An exposed β-strand poses two chemical problems for a binder: its backbone polar groups need hydrogen-bond partners, and its side chains need neighbors of suitable size and charge. The site here, on a TIGR04255 family protein from the Terrabacteria group, centered on such a strand, and the binder was an 82-residue minibinder. All structures were computed, and effects on binding were inferred from these models rather than measured.

Target sequence: MGRTYTHPPIVEAVCEFRLSPETQWDLAIPGLLYETLRDRFPHRESRLLPELGIEQSQEGIRQEIRTSERILFFAEDRRMFIQVGPRLIAVNCLKPYPTWTQFKPIIAQTWQSLINTVVVKGIDRIGLRYINQINLA

Starting binder sequence: EEEETIILTIDIYFDSDGDAYVEVTVRTPDNVVVVIADLSDNEVSAVFVSDDDDKLVVHIFLNDDGDFEFILDNGDLTFVIQ

Predicted complex (target, then binder):
């Protein structure tokens, strides 16, 4: 029998901004972002992963070996976190999903912090991902 | 019989030209099905059918306020995301 629920089966929601290659990005930016976001996201974890990557620069496509940095800023309950990488920022929410009314202002605050820290030259992609888990008997 | 878990991933993305797309991925223990559609008319529907003829229907709307609304319906359960 079908039922309508007010609480969707979301286990994770992600809003991701991928900035264009023209955007200047350096190693100080995650720290500067943290200083603007720490009131809500005080707990910081860094991930440093070596990656072989193809990177598009201002002159075209180039093959480079890069260290891929992921720095996570967790809220106190560790349910929400900000992910920062090279020219990438994402707002992540694990279950329970807080509703769009609560999620959207956090995305907006995070974006505002980014544009106050970085001169954004363009956006390659904005993504909104919902991961749902549905259990059937 | 054990529970069957379905992972339903809904990706809404905007490219550099401002065009919007939806990718719906349904992952079961045995299969992965992916549907990609554009949001040219502010609405997308995708229908997935299981081996048992059960259906999972995903409706995605861009409302007049510019917010996305999702309806997930498998005949037994309906979820609304706002």
């Amino acid at each position: 029998m079908g039922r309508t629920y007010t609480h969707p089966p979301i286990v994770e929601a992600v809003c991701e901004f991928r900035l264009s290659p023209e955007t200047q990005w350096d190693l100080a930016i995650p720290g500067l972002l943290y200083e603007t976001l720490r009131d809500r996201f005080p707990h910081r974890e860094s991930r440093l992963l070596p990656e072989l990557g193809i990177e598009q620069s201002q002159e075209g496509i180039r093959q480079e070996i890069r260290t891929s940095e992921r720095i996570l800023f967790f809220a106190e309950d560790r349910r929400m976190f900000i992910q920062v990488g090279p020219r990438l920022i994402a707002v992540n929410c694990l279950k329970p999903y807080p509703t769009w009314t609560q999620f959207k202002p956090i995305i907006a605050q995070t974006w505002q912090s980014l544009i106050n820290t970085v001169v954004v030259k363009g956006i390659d992609r904005i993504g909104l991902r919902y991961i749902n888990q549905i259990n059937l008997a | 019989e054990e529970e069957e878990t379905i992972i339903l991933t809904i990706d809404i993305y905007f490219d550099s030209d401002g065009d919007a797309y939806v990718e719906v991925t349904v992952r079961t223990p045995d299969n992965v099905v992916v549907v990609i559609a554009d949001l040219s008319d502010n609405e997308v529907s995708a229908v997935f059918v299981s081996d048992d003829d059960d259906k999972l229907v995903v409706h995605i709307f861009l409302n007049d306020d510019g917010d996305f609304e999702f309806i997930l319906d498998n005949g037994d359960l309906t979820f609304v995301i706002q």

In the starting model, the binder's first strand and adjoining loop, E4 to S16, ran antiparallel to target residues D124 to L136. Later binder segments met the target's N-terminal loop and helical W100. Each mutant was made from, and compared with, the current lead, initially the starting design. All changes were in the binder.

## Mutant 1: Y13W and F14K

In the first strand, Y13 rested against target R125, while F14 met target I126 through both side chain and backbone. Predicted affinity was essentially unchanged, and the lead stayed. W13 still lay against R125. K14 kept only the backbone hydrogen bond, and binder D11 gained a salt bridge to R125, possibly offsetting the lost packing.

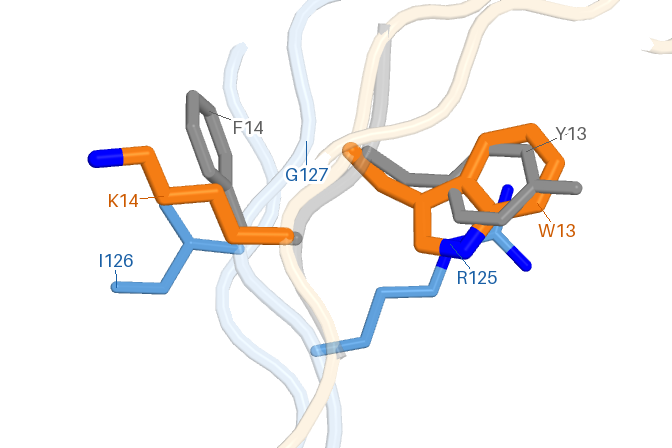
Y13W and F14K beside target R125, I126 and G127, with old side chains gray, new ones orange and target residues blue. The close-ups each come from a single predicted structure, whose polar contacts are dashed; the discussion ignores those that don't recur across predictions.

## Mutant 2: E3Y and E4D

Loop residue E3 grazed target N135 and L136, and E4, in the first strand, made a backbone hydrogen bond with L136. Predicted binding held level, so neither change was kept. Y3 reached target A137 without evident benefit, and D4 preserved the bond, which needs no particular side chain.

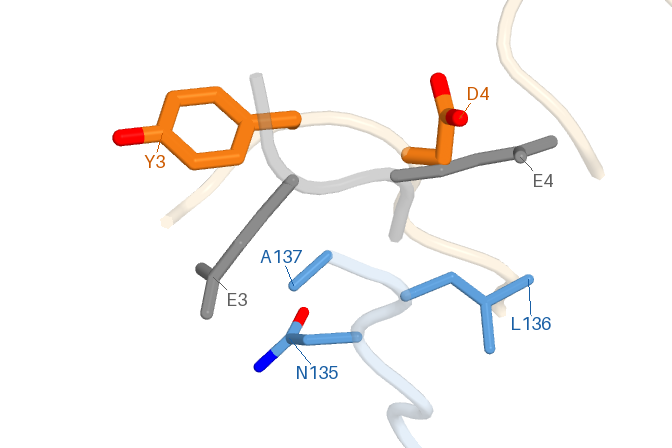
E3Y and E4D near target N135, L136 and A137.

## Mutant 3: T5I

T5, in the first strand, contacted target Q133 and hydrogen-bonded to target N135. The mutant was predicted to bind about as tightly and was set aside. Isoleucine kept the Q133 contact but lost the hydrogen bond, suggesting that the hydroxyl was replaceable.

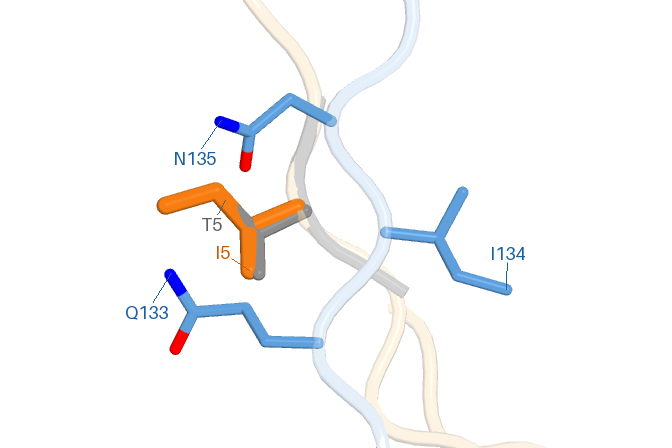
T5I with target Q133, I134 and N135.

## Mutant 4: I6V and F14Y

I6 paired with the backbone of target I134 and leaned on target L136; F14 lay against target I126. There was no clear predicted gain or loss, and the lead stood. The shorter V6 retained both interactions. Y14 kept its backbone bond but lost the I126 packing, while the salt bridge from binder D11 to target R125 reappeared.

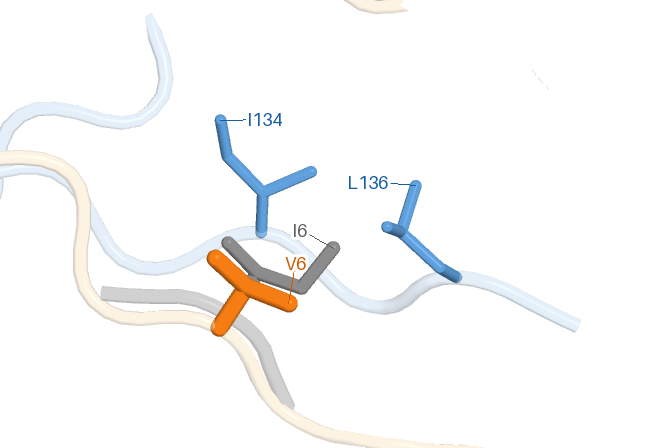
I6V beside target I134 and L136.

## Mutant 5: E3S

E3 had only glancing contact with target N135 and L136. Predicted affinity hardly moved, and the change was dropped. Serine, like tyrosine earlier, touched target A137, so this loop position appeared indifferent to size and charge.

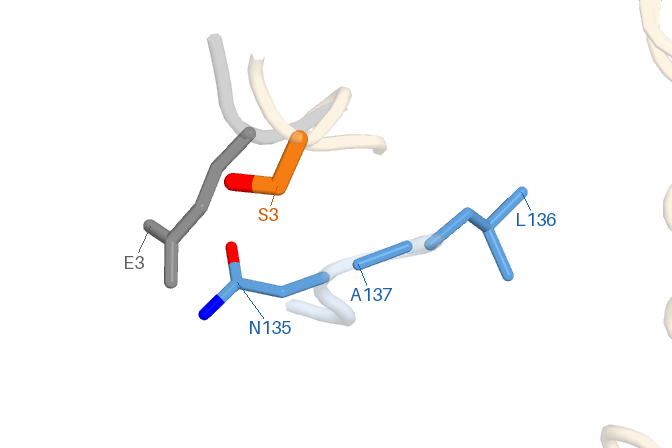
E3S near target N135, L136 and A137.

## Mutant 6: Y13F and L72I

Y13 lay against target R125, and L72, in the sixth strand, brushed target P9 and N132. Predicted affinity rose, and this mutant became the current lead. F13 contacted target G127 as well as R125, while I72 added a light touch on target I134. A ring without a hydroxyl may sit better over glycine, and the branched isoleucine favors strands, but neither change was tested alone.

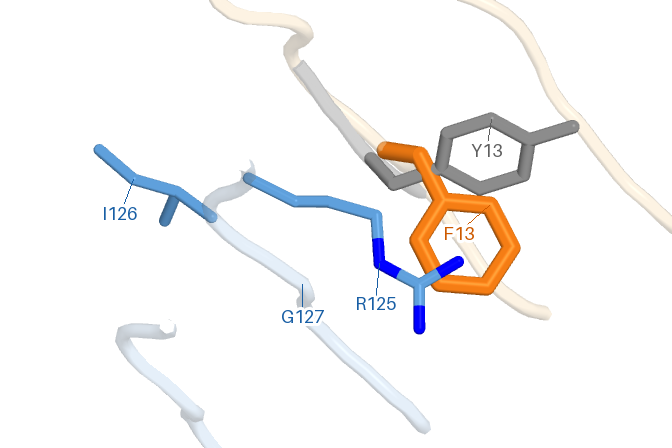
Y13F with target R125, I126 and G127.

## Mutant 7: N74T

N74, in a loop after the sixth strand, only skimmed target L136. The mutant was predicted to bind more tightly and took over as the lead. T74 settled against L136, and binder E3 now contacted target N135. Threonine's methyl group probably suited the leucine better than a polar amide had.

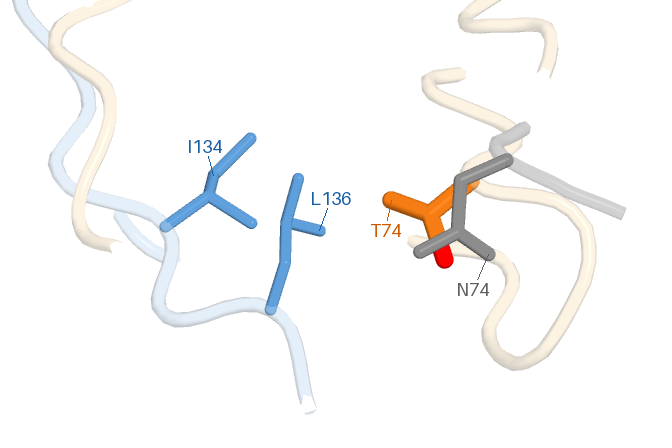
N74T beside target I134 and L136.

## Mutant 8: I72T and I81K

In the lead, I72 rested on target I134, and I81, in the seventh strand, on target P9 and I10. The predicted loss was large, and the pair was discarded. No reliable binding pose emerged, so new contacts could not be assigned. Putting a hydroxyl and a charge against nonpolar surfaces was plausibly costly, although their separate effects were unknown.

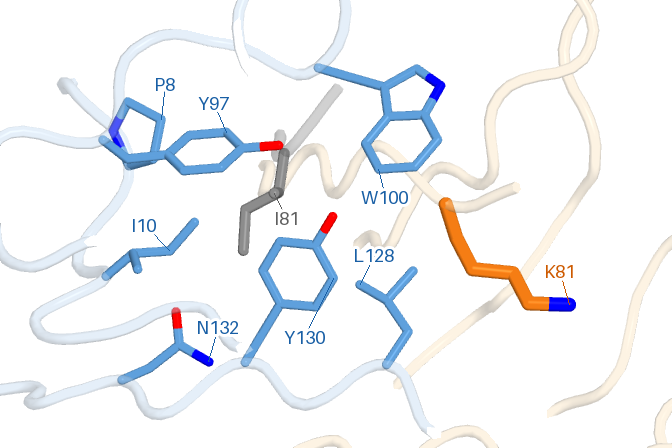
I81K laid onto the earlier design's pose, amid target P8, I10, Y97, W100, L128, Y130 and N132.

## Mutant 9: T9L and F14E

T9, midway along the first strand, contacted target R129, and F14 covered target I126. Predicted affinity fell, leaving the lead in place. L9 met target I131 instead of R129, and E14 retained only its backbone bond. A carboxylate is a poor neighbor for isoleucine, but the I126 packing had been lost before without penalty, so T9L may have contributed.

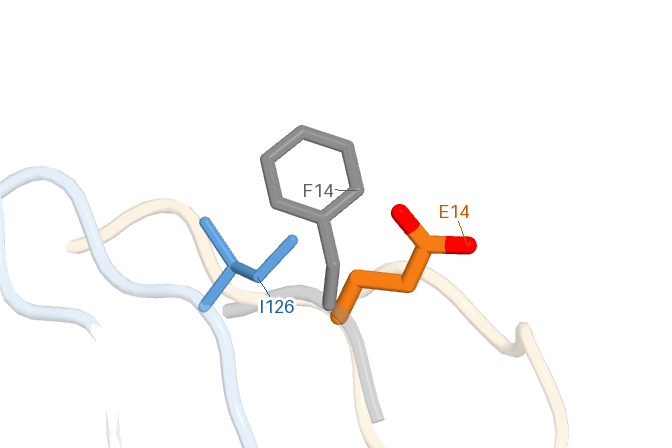
F14E beside target I126.

## Mutant 10: I7M and T78L

I7, in the first strand, lay against target Q133, while T78, in the seventh, lightly touched target R3 and Y5. Predicted binding was comparable, and neither change was retained. M7 kept the Q133 contact and L78 merely skirted target T4, Y5 and T6, apparently adding little buried surface.

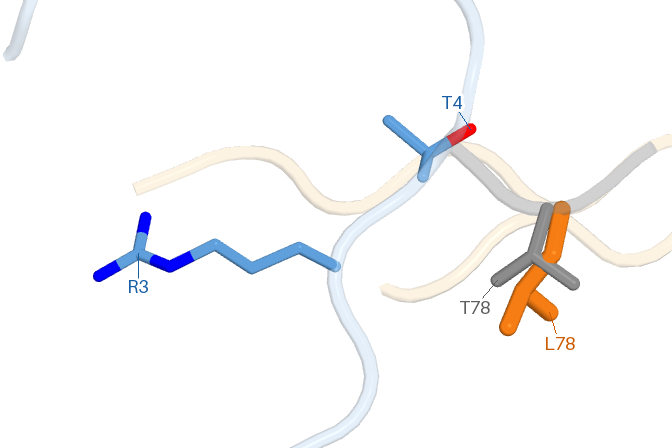
T78L near target R3 and T4.

## Mutant 11: Q82N

The C-terminal Q82 formed a backbone hydrogen bond with target W100. Shortening it left predicted affinity about the same, and the lead stayed. N82 made the same bond, consistent with a minor role for this side chain.

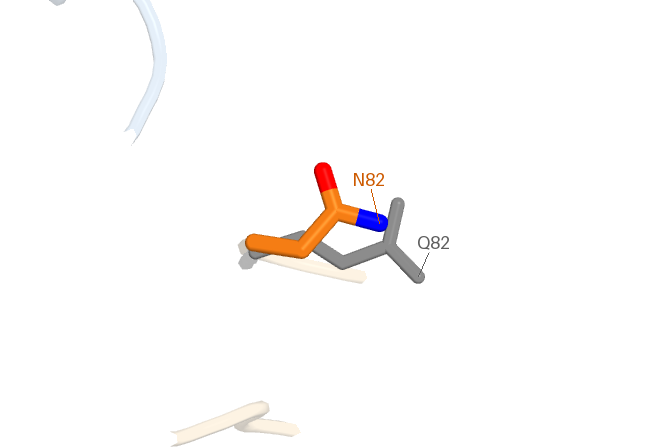
Q82N, with no target residue close enough to be drawn.

## Mutant 12: D11E and I81L

D11, in the first strand, formed a salt bridge with target R129, and I81 contacted target P9 and I10. This mutant was predicted to bind more weakly and was not kept. E11 bridged both target R125 and R129 and lay along target G127 and L128, while binder F13 lost its G127 contact. L81 touched target P8, I10, Y97 and Y130, and binder F79 also reached P8. The added contacts did not explain the loss, though the longer glutamate may have displaced F13.

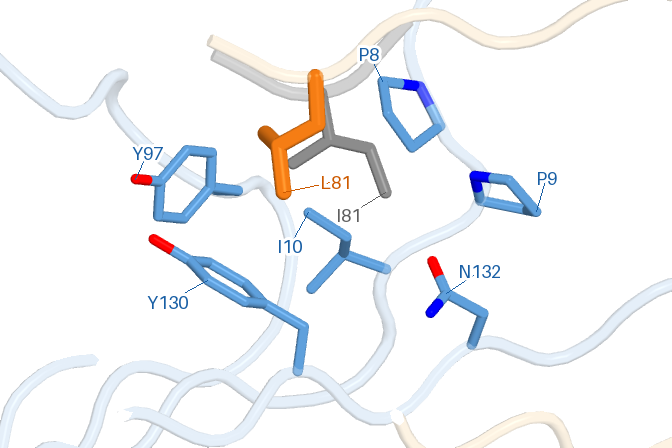
I81L among target P8, P9, I10, Y97, Y130 and N132.

## Mutant 13: E2D

E2, in the N-terminal loop, made marginal contact with target L136 and A137. Predicted affinity stayed flat, and the change was left out. D2 kept the same charge and the same faint contacts.

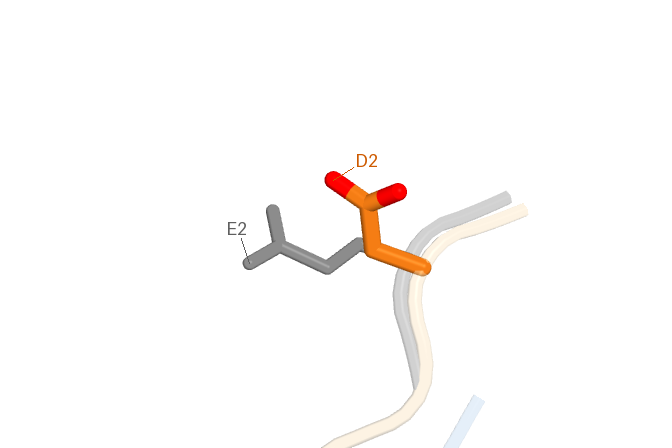
E2D, with no target residue near enough to be shown.

## Mutant 14: I10V and L77E

Binder I10 paired with the backbone of target Y130, while loop residue L77 had no consistent target contact in the lead. The result was a predicted gain, and both changes were carried forward. V10 kept the backbone bond, E77 brushed target T4, T6 and N135, and binder I72 now rested on target N132. The smaller valine may have allowed closer approach, or glutamate may have suited its polar surroundings; the two were not separated.

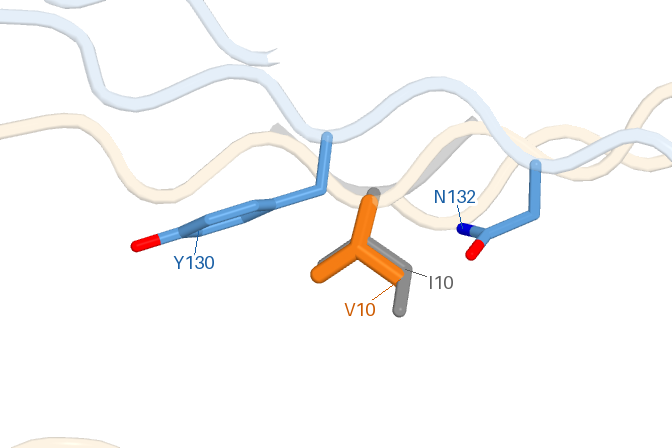
I10V beside target Y130 and N132.

## Mutant 15: F14Y and V35G

F14 lay against target I126, whereas V35, in the third strand, had no regular contact with the target. Predicted affinity fell, and the lead was retained. Y14 again lost the I126 packing and binder D11 again bridged to target R125, but binder F13 also left target G127. G35 remained out of contact. Since F14Y had been tolerated in mutant 4, on an earlier lead, glycine may have loosened the binder's own sheet.

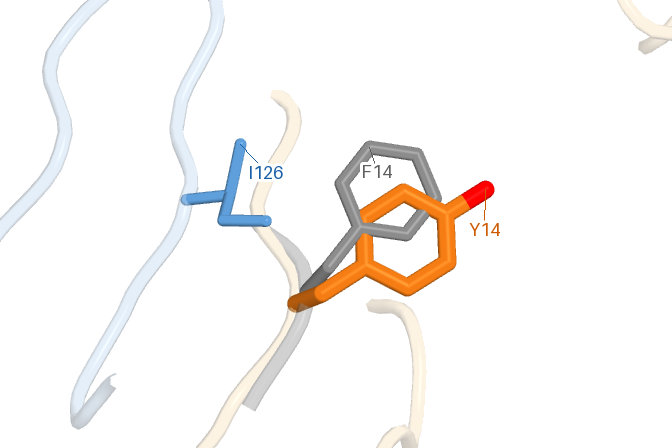
F14Y beside target I126.

## Mutant 16: E1Q and F79Y

E1 just reached target A137, and F79, in the seventh strand, contacted target P9 and I134. Predicted binding was little altered, so the lead stayed. Q1 had no persistent contact, and Y79 kept P9 but lost I134, suggesting some tolerance for a more polar ring.

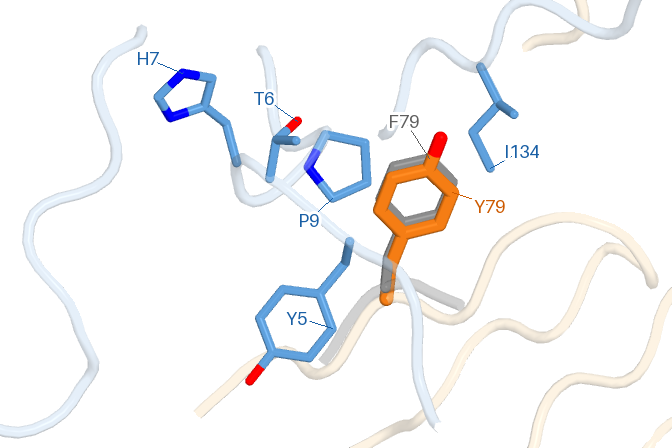
F79Y with target Y5, T6, H7, P9 and I134.

## Mutant 17: T9W and D11R

T9 and D11 both touched target R129, the latter through a salt bridge. Predicted affinity fell sharply, and both changes were discarded. The complex could not be modelled with confidence. R11 would put positive charge near target R125 and R129, and the bulky W9 could crowd the paired strands; either might have been responsible.

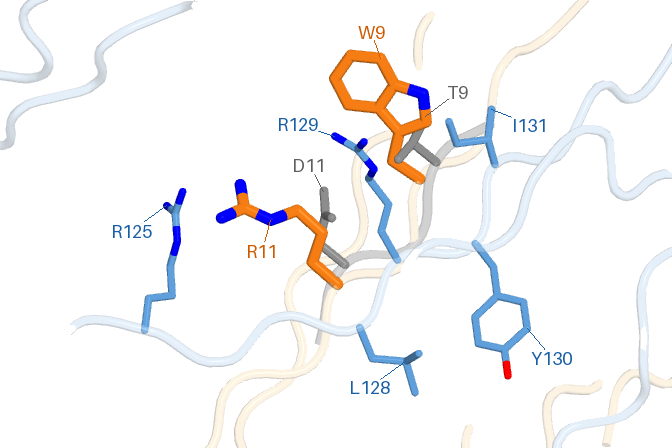
T9W and D11R with target R125, L128, R129, Y130 and I131.

## Mutant 18: S16A

S16, in the loop after the first strand, lay against target D124 and hydrogen-bonded to its backbone. Predicted affinity showed no appreciable shift, and serine was kept. A16 preserved both interactions, implying that the hydroxyl contributed little.

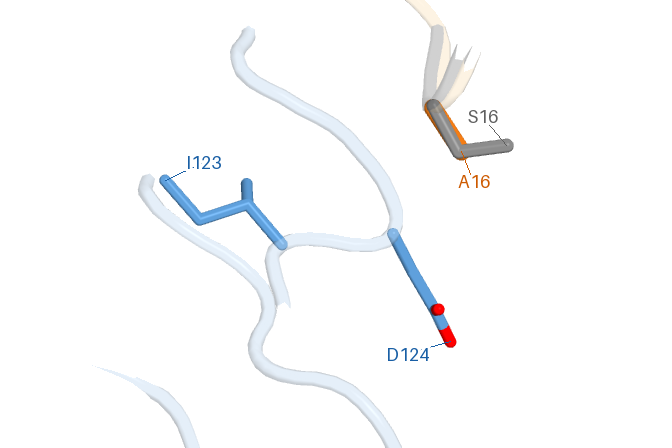
S16A near target I123 and D124.

## Final design and site preferences

The best design was mutant 14, carrying I10V, Y13F, L72I, N74T and L77E. It had a confidently modelled interface and was predicted to bind far more tightly than the starting design.

Final binder sequence: EEEETIILTVDIFFDSDGDAYVEVTVRTPDNVVVVIADLSDNEVSAVFVSDDDDKLVVHIFLNDDGDFEFIIDTGDETFVIQ

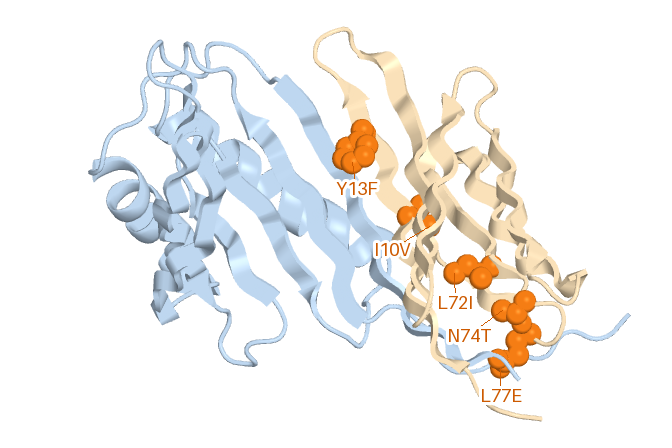
The final complex, with the target pale blue, the binder pale orange and side chains that differ from the start as orange spheres.

The predictions favored a continuous backbone pairing, from the even-numbered binder positions 4 to 16 onto target L136 back to D124. Along it, they favored valine at 10, phenylalanine at 13 over target R125 and G127, and threonine at 9 and aspartate at 11 facing target R129. Beside the strand, they favored branched side chains with nonpolar surface: I72 on target I134, T74 on target L136, and I81 on target P9 and I10. Binder E77 suited a polar margin, while F70 on target Y130 and D67 on target W100 persisted but were never varied.

Positions 1 to 5, 7, 16, 78 and 82 tolerated the substitutions tried. Among the preferences, only T74 was isolated by a single change; the rest came from pairs. The predictions argued most strongly against polar or charged residues at 72 and 81 together, and against bulk at 9 combined with positive charge at 11. They also disfavored T9L with F14E, D11E with I81L, and F14Y with a glycine in the binder's third strand.